The starting design was an 80-residue helical minibinder, modelled against a sigma factor, or possibly one domain of it, from an unclassified Nonomuraea.

Target sequence: MPDATQVFADHRELLFSIVYNMLGSVADTEDVLQETWLSWSSASRERVDHPRAYLVRIAVNQALAQQSALRRRRETYVRTVTSFASPVEPA

Starting binder sequence: SLEEEIERAVRTVRNALREYDRARAAGASSEEIEDNLIILTTILEAFVRHFRADGLEDEFLRRLEENDVDKDDIFDEFFN

The predicted pose of the binder on its target:
């Protein structure tokens, strides 16, 4: 019976590579991997047919959520700051 | 930015495809090759769903095609 820690450890390098490609930041990548571990360690492994794919799905979804949250925070900040400056240029 | 997100997503898919191709070329076990293919399709599915929610699915798929990634071919390999 594979240990949850060992399964995660076996795939950590893969997860890091994927998430780093998405985020471009070591710190953000480590945060996502920590969240992925927490989700994996609390999940019922008996119901996971493909642990590697499951881990990748968790990590990718967390990274996507982080990108969306950062984008929303930047939009709020820019809207506030640019109210003292020029209108937004069209793309 | 959304442009950067799309560019990074495309690169991530290409890197996963490269890993799949590398494992096959290196003679990795059938289980490792299948796992890499499952990872590739998992990433691709997650990105498609994500960009579809933002109305950017067609743009993401177009960018994939420009980078020699054929979504339908990848899924065909997974299911066949």
């Amino acid at each position: 019976m594979p240990d949850a820690t060992q399964v995660f450890a076996d795939h950590r390098e893969l997860l890091f590579s994927i998430v780093y490609n998405m985020l471009g930041s070591v710190a953000d990548t480590e945060d996502v991997l920590q969240e992925t571990w927490l989700s994996w360690s609390s999940a019922s492994r008996e119901r996971v047919d493909h642990p590697r794919a499951y881990l990748v799905r968790i990590a990718v979804n967390q990274a996507l959520a982080q990108q969306s949250a950062l984008r929303r925070r930047r939009e709020t900040y820019v809207r506030t700051v640019t109210s003292f400056a020029s209108p937004v240029e069209p793309a | 930015s959304l442009e950067e997100e799309i560019e990074r997503a495309v690169r991530t898919v290409r890197n996963a495809l490269r890993e799949y191709d590398r494992a096959r070329a290196a003679g990795a076990s059938s289980e490792e090759i299948e796992d890499n293919l499952i990872i590739l399709t998992t990433i691709l599915e997650a990105f498609v769903r994500h960009f579809r929610a933002d109305g950017l699915e067609d743009e993401f798929l177009r960018r994939l095609e420009e980078n020699d990634v054929d979504k339908d071919d990848i899924f065909d390999e997974f299911f066949n």

The binder lay with its first two helices against a mostly helical face of the target. Along helix 2, Ile38, Ile39, Ile43, Phe47 and His50 covered a nonpolar strip formed by the target's Leu14, Ile18, Met22, Ala53, Val56, Val60 and Leu64. Beside it, binder Asp35 and Asn36 met target Arg52, while Thr42 and Glu45 met target Arg57. From helix 1, Arg8 and Thr12 rested on target Met22. At one end, binder Leu2, Glu5 and Asp54 gathered around target Arg71.

All structures and outcomes here were computed by a structure prediction model, and none has been tested experimentally. Each trial mutated the best design so far, called the reference, and was compared with it.

## Trial 1: Positions 8 and 50

Arg8→Asn + His50→Asn left predicted binding essentially unchanged, and the starting design remained the reference. Asn8 still lay against target Met22 and added a hydrogen bond to its backbone, while Asn50 took over the contact with target Leu64. Binder Arg11 also reached the backbone of target Asn21. The smaller amides seemed to be adequate substitutes, but the extra hydrogen bonding brought no evident benefit.

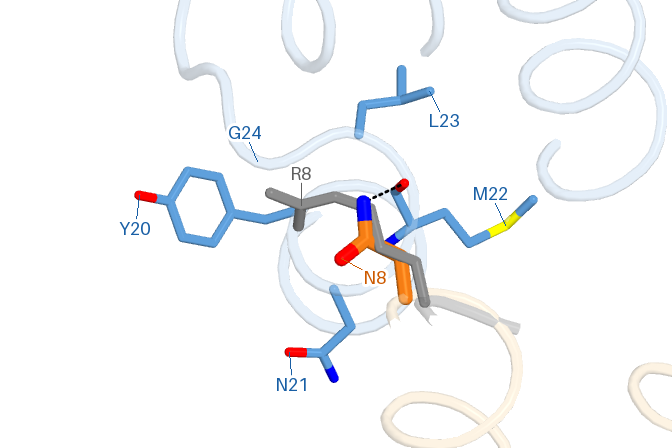
Arg8→Asn near target Asn21 and Met22, with the old side chain in gray, the new one in orange and target residues in blue. Here and below, any dashes link polar atoms that lie close in one sampled model; a bond that most other predictions lack is treated as absent in the text.

## Trial 2: Positions 8 and 12

Arg8→Gln + Thr12→Glu was disfavored by the calculation. Both positions gave up target Met22: Gln8 hydrogen-bonded to target Gln67, and Glu12 to target Asn21. Glu12 also lay against target Ile18, which binder Ile43 no longer touched. Uncovering the methionine and bringing a carboxylate to a nonpolar patch could each have contributed.

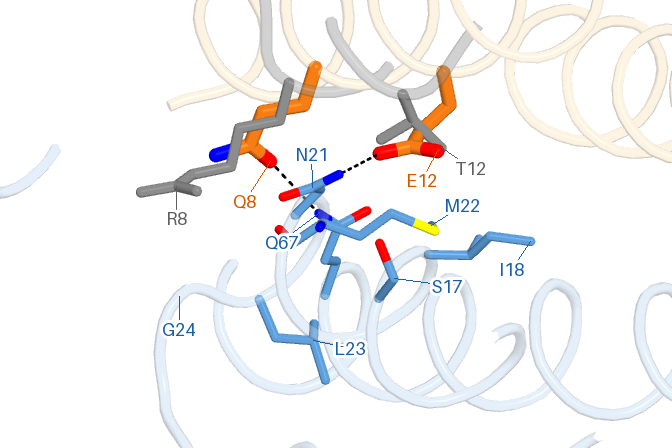
Arg8→Gln + Thr12→Glu, with target Ile18, Asn21, Met22 and Gln67.

## Trial 3: Positions 2 and 8

Leu2→Glu + Arg8→Phe gave a large predicted loss. Leu2 had leaned on target Arg71, but the glutamate found no lasting partner, despite its complementary charge. Phe8 kept the contact with target Met22 and extended it to Asn21. Either the missing support for Arg71 or a rigid ring at a partly polar edge may have been responsible.

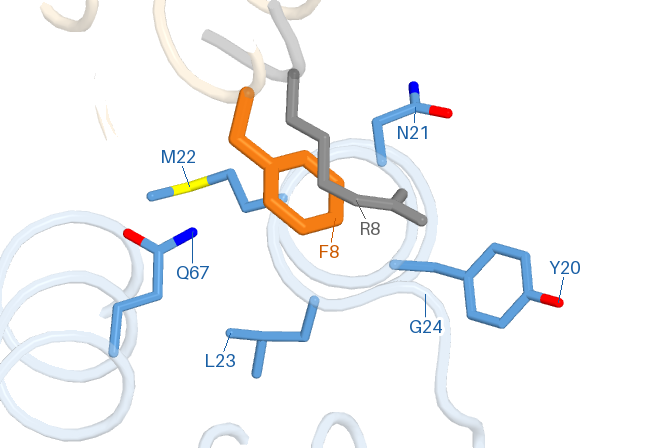
Arg8→Phe beside target Asn21 and Met22.

## Trial 4: Position 43

Ile43→Phe was expected to reduce affinity. The ring kept the isoleucine's contact with target Ile18 and also reached Val56 and Val60. Elsewhere, binder Arg8 hydrogen-bonded to the backbone of target Met22 and Leu23, and binder Glu34 met target His50. These additions do not explain a loss, though phenylalanine may simply be too bulky for this part of the strip.

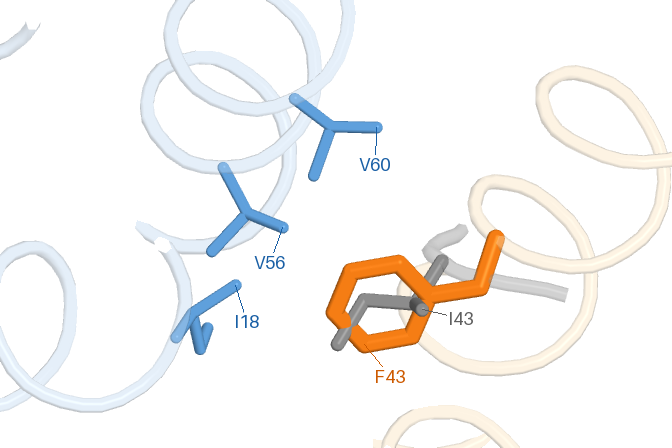
Ile43→Phe among target Ile18, Val56 and Val60.

## Trial 5: Positions 8 and 12

With Arg8→Ile + Thr12→His, predicted binding was reduced. The shorter, branched Ile8 only grazed target Met22. His12 lay against target Asn21 and Met22 and hydrogen-bonded to their backbone, and binder Asp35 formed a salt bridge with target Arg52. As in trial 2, new polar contacts apparently failed to make up for disturbing the original cover over Met22.

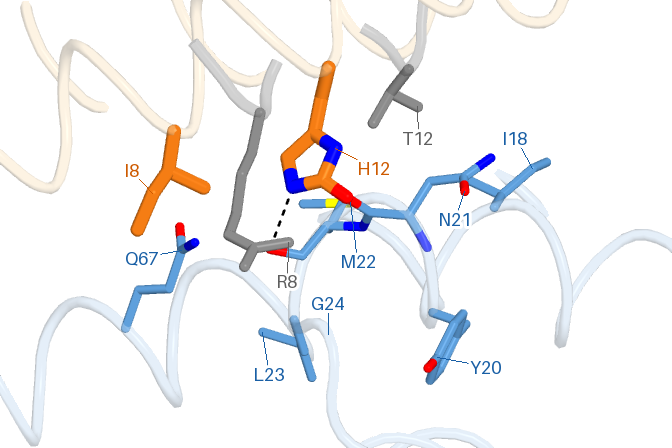
Arg8→Ile + Thr12→His around target Asn21 and Met22.

## Trial 6: Positions 35 and 46

The calculation strongly disfavored Asp35→Leu + Ala46→Arg. Asp35 had sat against target Arg52, and Ala46 just short of target Val60, Asn61 and Leu64. The variant could not be placed reliably, so its contacts are unknown. Removing an acid beside an arginine, or forcing a long cation into an alanine's space, might account for the result.

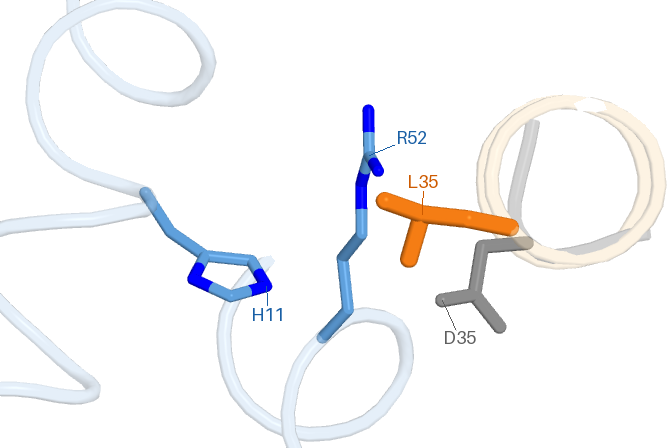
Asp35→Leu near target His11 and Arg52, with the variant laid onto the earlier design's pose.

## Trial 7: Positions 5 and 50

Glu5→Gln + His50→Arg produced a predicted loss. Glu5 had lain along target Gln67 and formed a salt bridge with Arg71, whereas the glutamine hardly reached either. Arg50 stayed on target Leu64 but brought its positive charge close to Arg71. Both mutations probably made the surroundings less hospitable to that arginine, and a new contact between binder Glu34 and target His50 did not compensate.

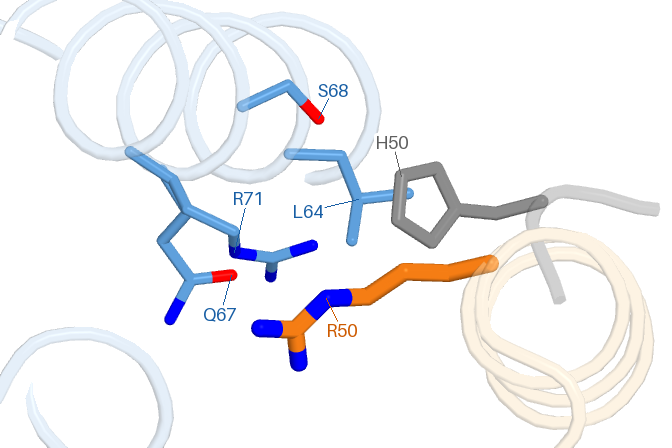
His50→Arg with target Leu64, Gln67, Ser68 and Arg71.

## Trial 8: Position 2

Leu2→Gln made no appreciable difference to predicted binding, and the reference was kept. Glutamine rested on target Arg71 as leucine had. This contact evidently did not require a strictly nonpolar side chain, although the glutamate of trial 3 had not maintained it.

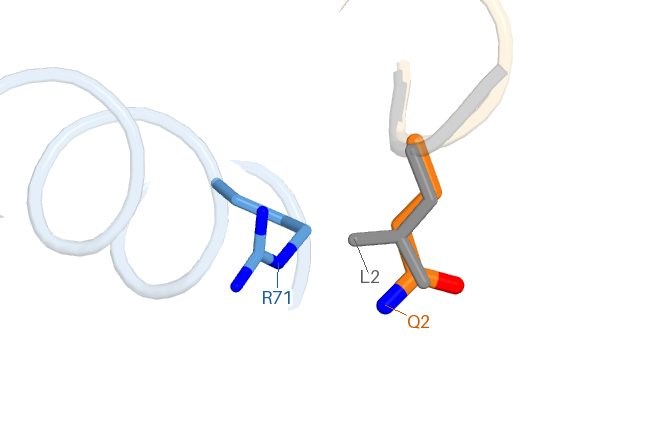
Leu2→Gln next to target Arg71.

## Trial 9: Position 5

Predicted binding fell with Glu5→Gly. Removing the side chain eliminated both the packing against target Gln67 and the salt bridge with Arg71. This suggested that the glutamate mattered at the interface, though glycine may also have loosened helix 1.

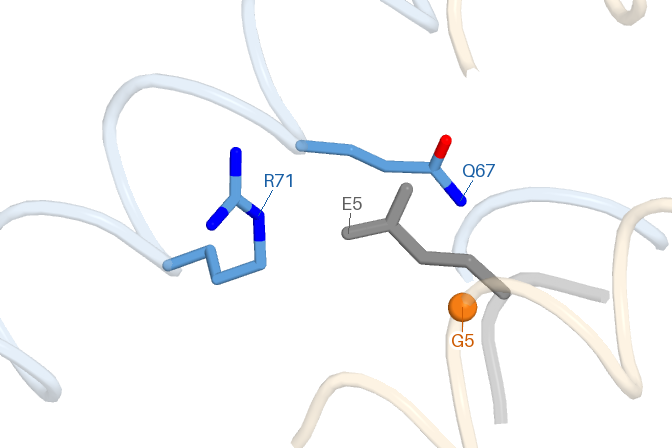
Glu5→Gly opposite target Gln67 and Arg71.

## Trial 10: Positions 35 and 50

Asp35→Glu + His50→Tyr was favored by the calculation and became the reference. Glu35 lay against target Arg52 as the aspartate had, with the same charge on a longer arm. Tyr50 preserved the packing on target Leu64 and added a hydrogen bond to Arg71. A ring tipped with a hydroxyl suits a leucine next to an arginine, so tyrosine is a plausible source of the gain, but the two mutations were not separated.

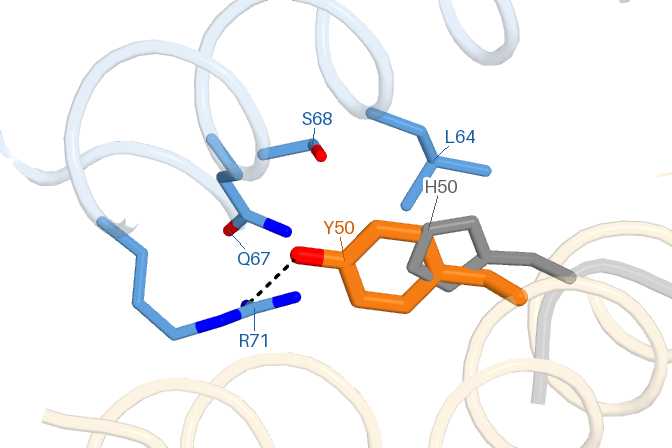
His50→Tyr with target Leu64, Gln67, Ser68 and Arg71.

## Trial 11: Position 5

Glu5→Gln, now on its own, was disfavored relative to the new reference. Gln5 still lay along target Gln67, but a neutral hydrogen bond replaced the salt bridge with Arg71. Binder Tyr50 additionally touched target Ser68. Because glutamine has nearly the shape of glutamate, the loss pointed to the negative charge itself.

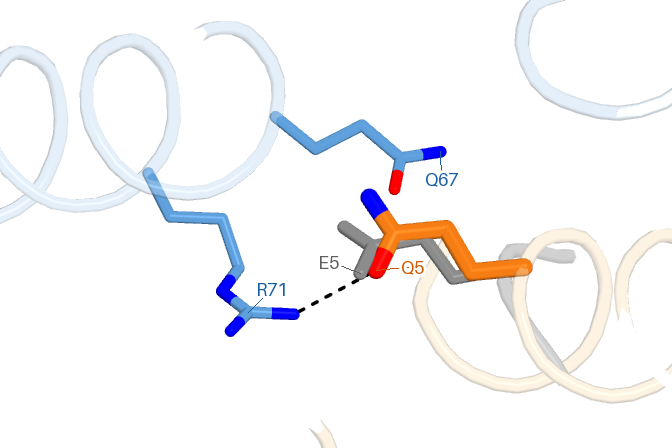
Glu5→Gln beside target Gln67 and Arg71.

## Trial 12: Position 5

Reversing the charge, Glu5→Arg, was expected to reduce affinity. Arg5 abandoned target Gln67 and Arg71 for Gly24 and the backbone of Met22, and the binder shifted. Its Leu2, Arg8 and Ile43 lost target Arg71, Met22 and Val56, respectively. Binder Arg8 and Thr12 now met target Asn21, and Glu35 hydrogen-bonded to the backbone of target Arg52. Repulsion from Arg71 may have driven the rearrangement.

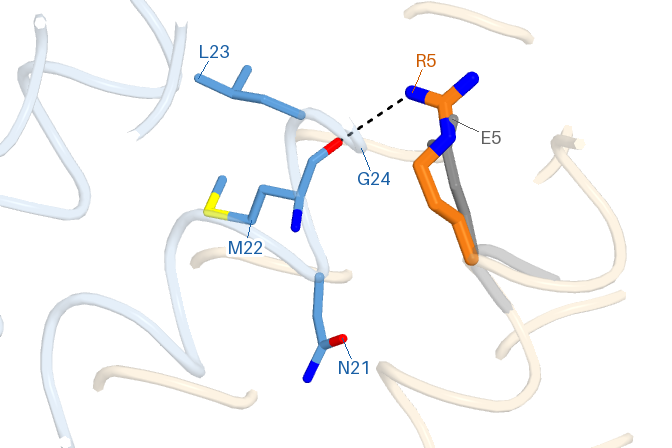
Glu5→Arg near target Met22 and Gly24, with the old binder laid onto the new pose.

## Trial 13: Positions 39 and 42

Ile39→Gln + Thr42→Val led to a large predicted loss. Ile39 had nestled among target Arg52, Ala53 and Val56, with Thr42 against Arg57. In the variant the binder moved, so that Gln39 met target Ala85 and Val42 met Phe84, and the salt bridge from binder Asp54 to target Arg71 broke. A polar amide in place of a nonpolar anchor is a likely cause, though losing the threonine hydroxyl could also have mattered.

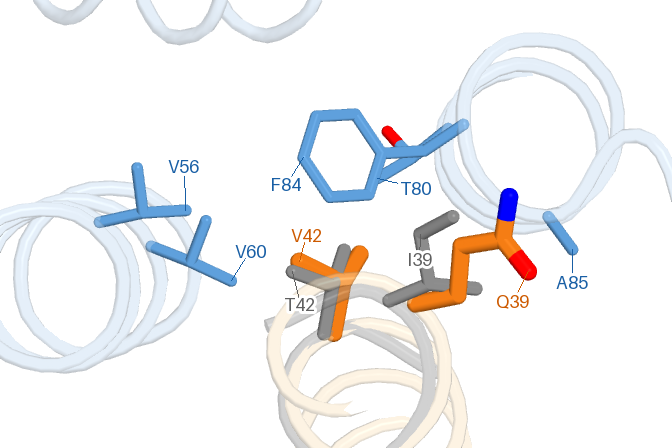
Ile39→Gln + Thr42→Val with target Val56, Val60, Phe84 and Ala85, the old binder laid onto the new pose.

## Trial 14: Position 5

Predicted binding dropped sharply with Glu5→Tyr. The ring lay against target Arg71, but the salt bridge and the contact with Gln67 were gone, and binder Leu2 no longer reached Arg71. Tyrosine appeared to displace a neighbor while offering nothing to replace the charge.

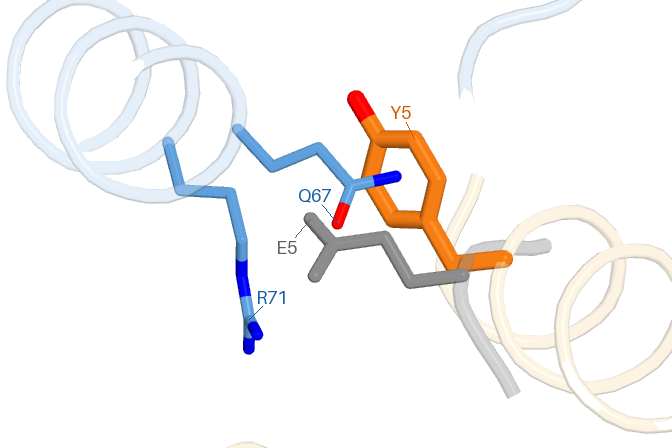
Glu5→Tyr facing target Gln67 and Arg71.

## Trial 15: Positions 2 and 50

Leu2→Ala + Tyr50→His resulted in a predicted loss. Alanine made no lasting contact with the target, and histidine kept target Leu64 but lacked the tyrosine's hydrogen bond to Arg71. That arginine thus lost support from both positions. The result fitted a useful role for Tyr50 without isolating it.

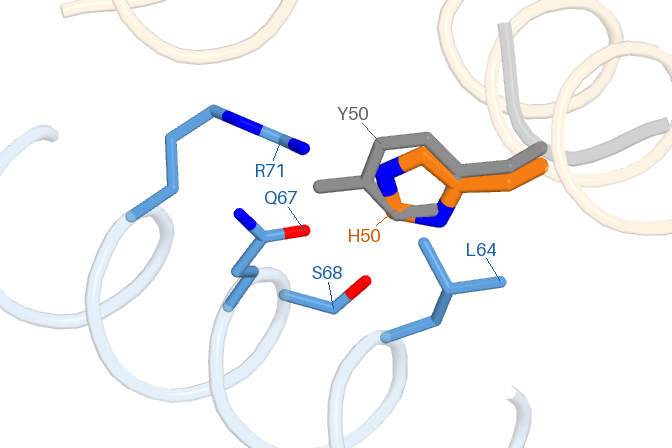
Tyr50→His with target Leu64, Gln67, Ser68 and Arg71.

## Trial 16: Positions 5 and 54

Glu5→Ala + Asp54→Asn was strongly disfavored by the calculation. Both acids had formed salt bridges with target Arg71. Ala5 now only brushed target Gln67, Asn54 scarcely reached Arg71, and the hydrogen bond from binder Tyr50 disappeared too. The acids may have held the flexible arginine where the tyrosine could meet it.

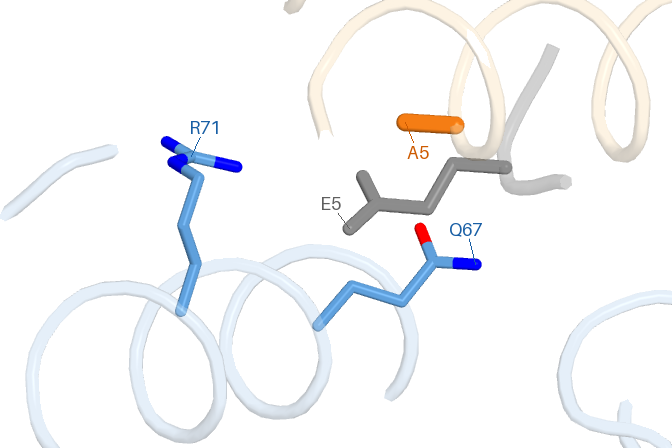
Glu5→Ala opposite target Gln67 and Arg71.

## Trial 17: Position 38

Ile38→Leu was expected to enhance affinity, and the variant became the reference. Isoleucine had touched target Ala53, and leucine kept that contact while also reaching the target's His50, in a nearby loop. Moving the branch one carbon farther from the backbone probably let the same nonpolar volume fit better. Leucine is also generally more comfortable in a helix.

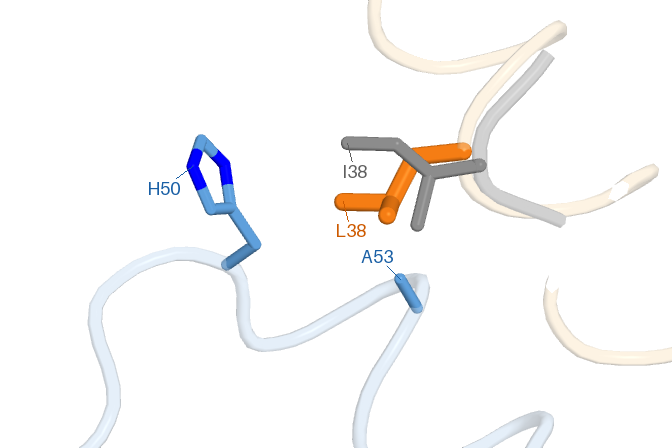
Ile38→Leu against target His50 and Ala53.

## Trial 18: Positions 43 and 73

With Ile43→Phe + Asp73→Glu, predicted binding was greatly reduced. Phe43 added target Val60 to the isoleucine's contacts with Ile18 and Val56, but binder Ile39 lost its hold on Val56. Position 73, in helix 4, had no lasting target contact as either acid. Since Phe43 alone had been disfavored in trial 4, crowding by the ring is the likelier explanation.

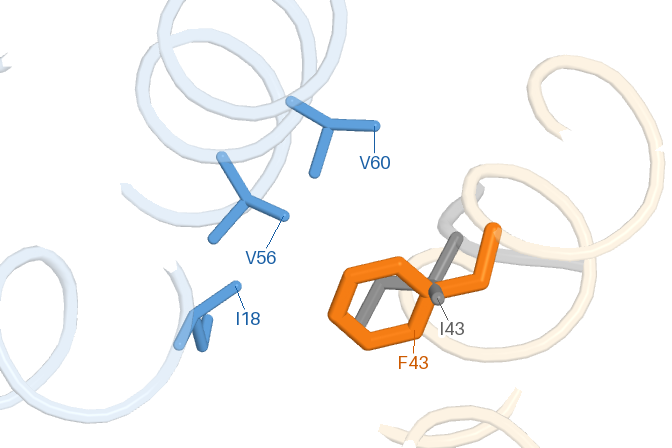
Ile43→Phe among target Ile18, Val56 and Val60.

## What the target wants from a binder

The best design was that of trial 17, carrying Asp35→Glu + Ile38→Leu + His50→Tyr. It showed a large predicted gain over the start, and its interface was modelled with confidence.

Final binder sequence: SLEEEIERAVRTVRNALREYDRARAAGASSEEIEENLLILTTILEAFVRYFRADGLEDEFLRRLEENDVDKDDIFDEFFN

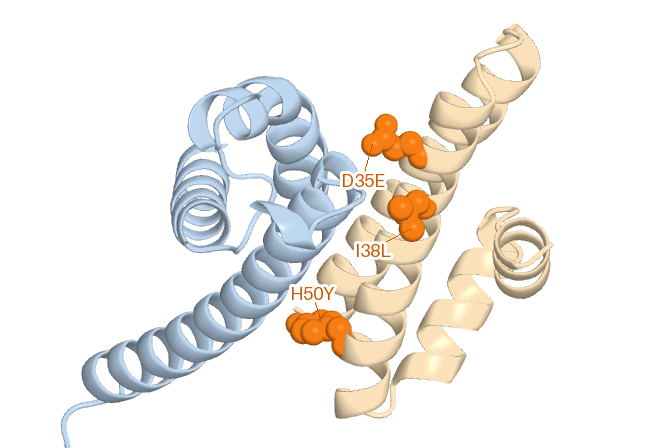
The final complex, with the target in pale blue, the binder in pale orange and the side chains that differ from the start as orange spheres.

The predictions favor a close nonpolar fit along binder helix 2. Leu38 covers target His50 and Ala53, Ile39 sits among Arg52, Ala53 and Val56, and Ile43 meets Ile18 and Val56. Binder Phe47, never varied, spans target Met22 and Leu64. Along the edge, the best design has Glu35 at target Arg52 and Thr42 at Arg57, while Arg8 and Thr12 cover Met22.

Around target Arg71, the predictions favor negative charge backed by packing and hydrogen bonding. The clearest preference is for glutamate at binder position 5, where every replacement was disfavored. Tyr50 links target Leu64 to Arg71, and either leucine or glutamine can rest on the arginine from position 2. The case for binder Asp54 is weaker, since it was changed only together with Glu5 and was not among the final design's steady contacts.

The calculations argue against neutralizing or reversing the charge at position 5 and against phenylalanine at position 43. Less certainly, because the mutations came in pairs, they also discourage a polar residue at 39, arginine at 46 or 50, and trading the cover over target Met22 for extra hydrogen bonds.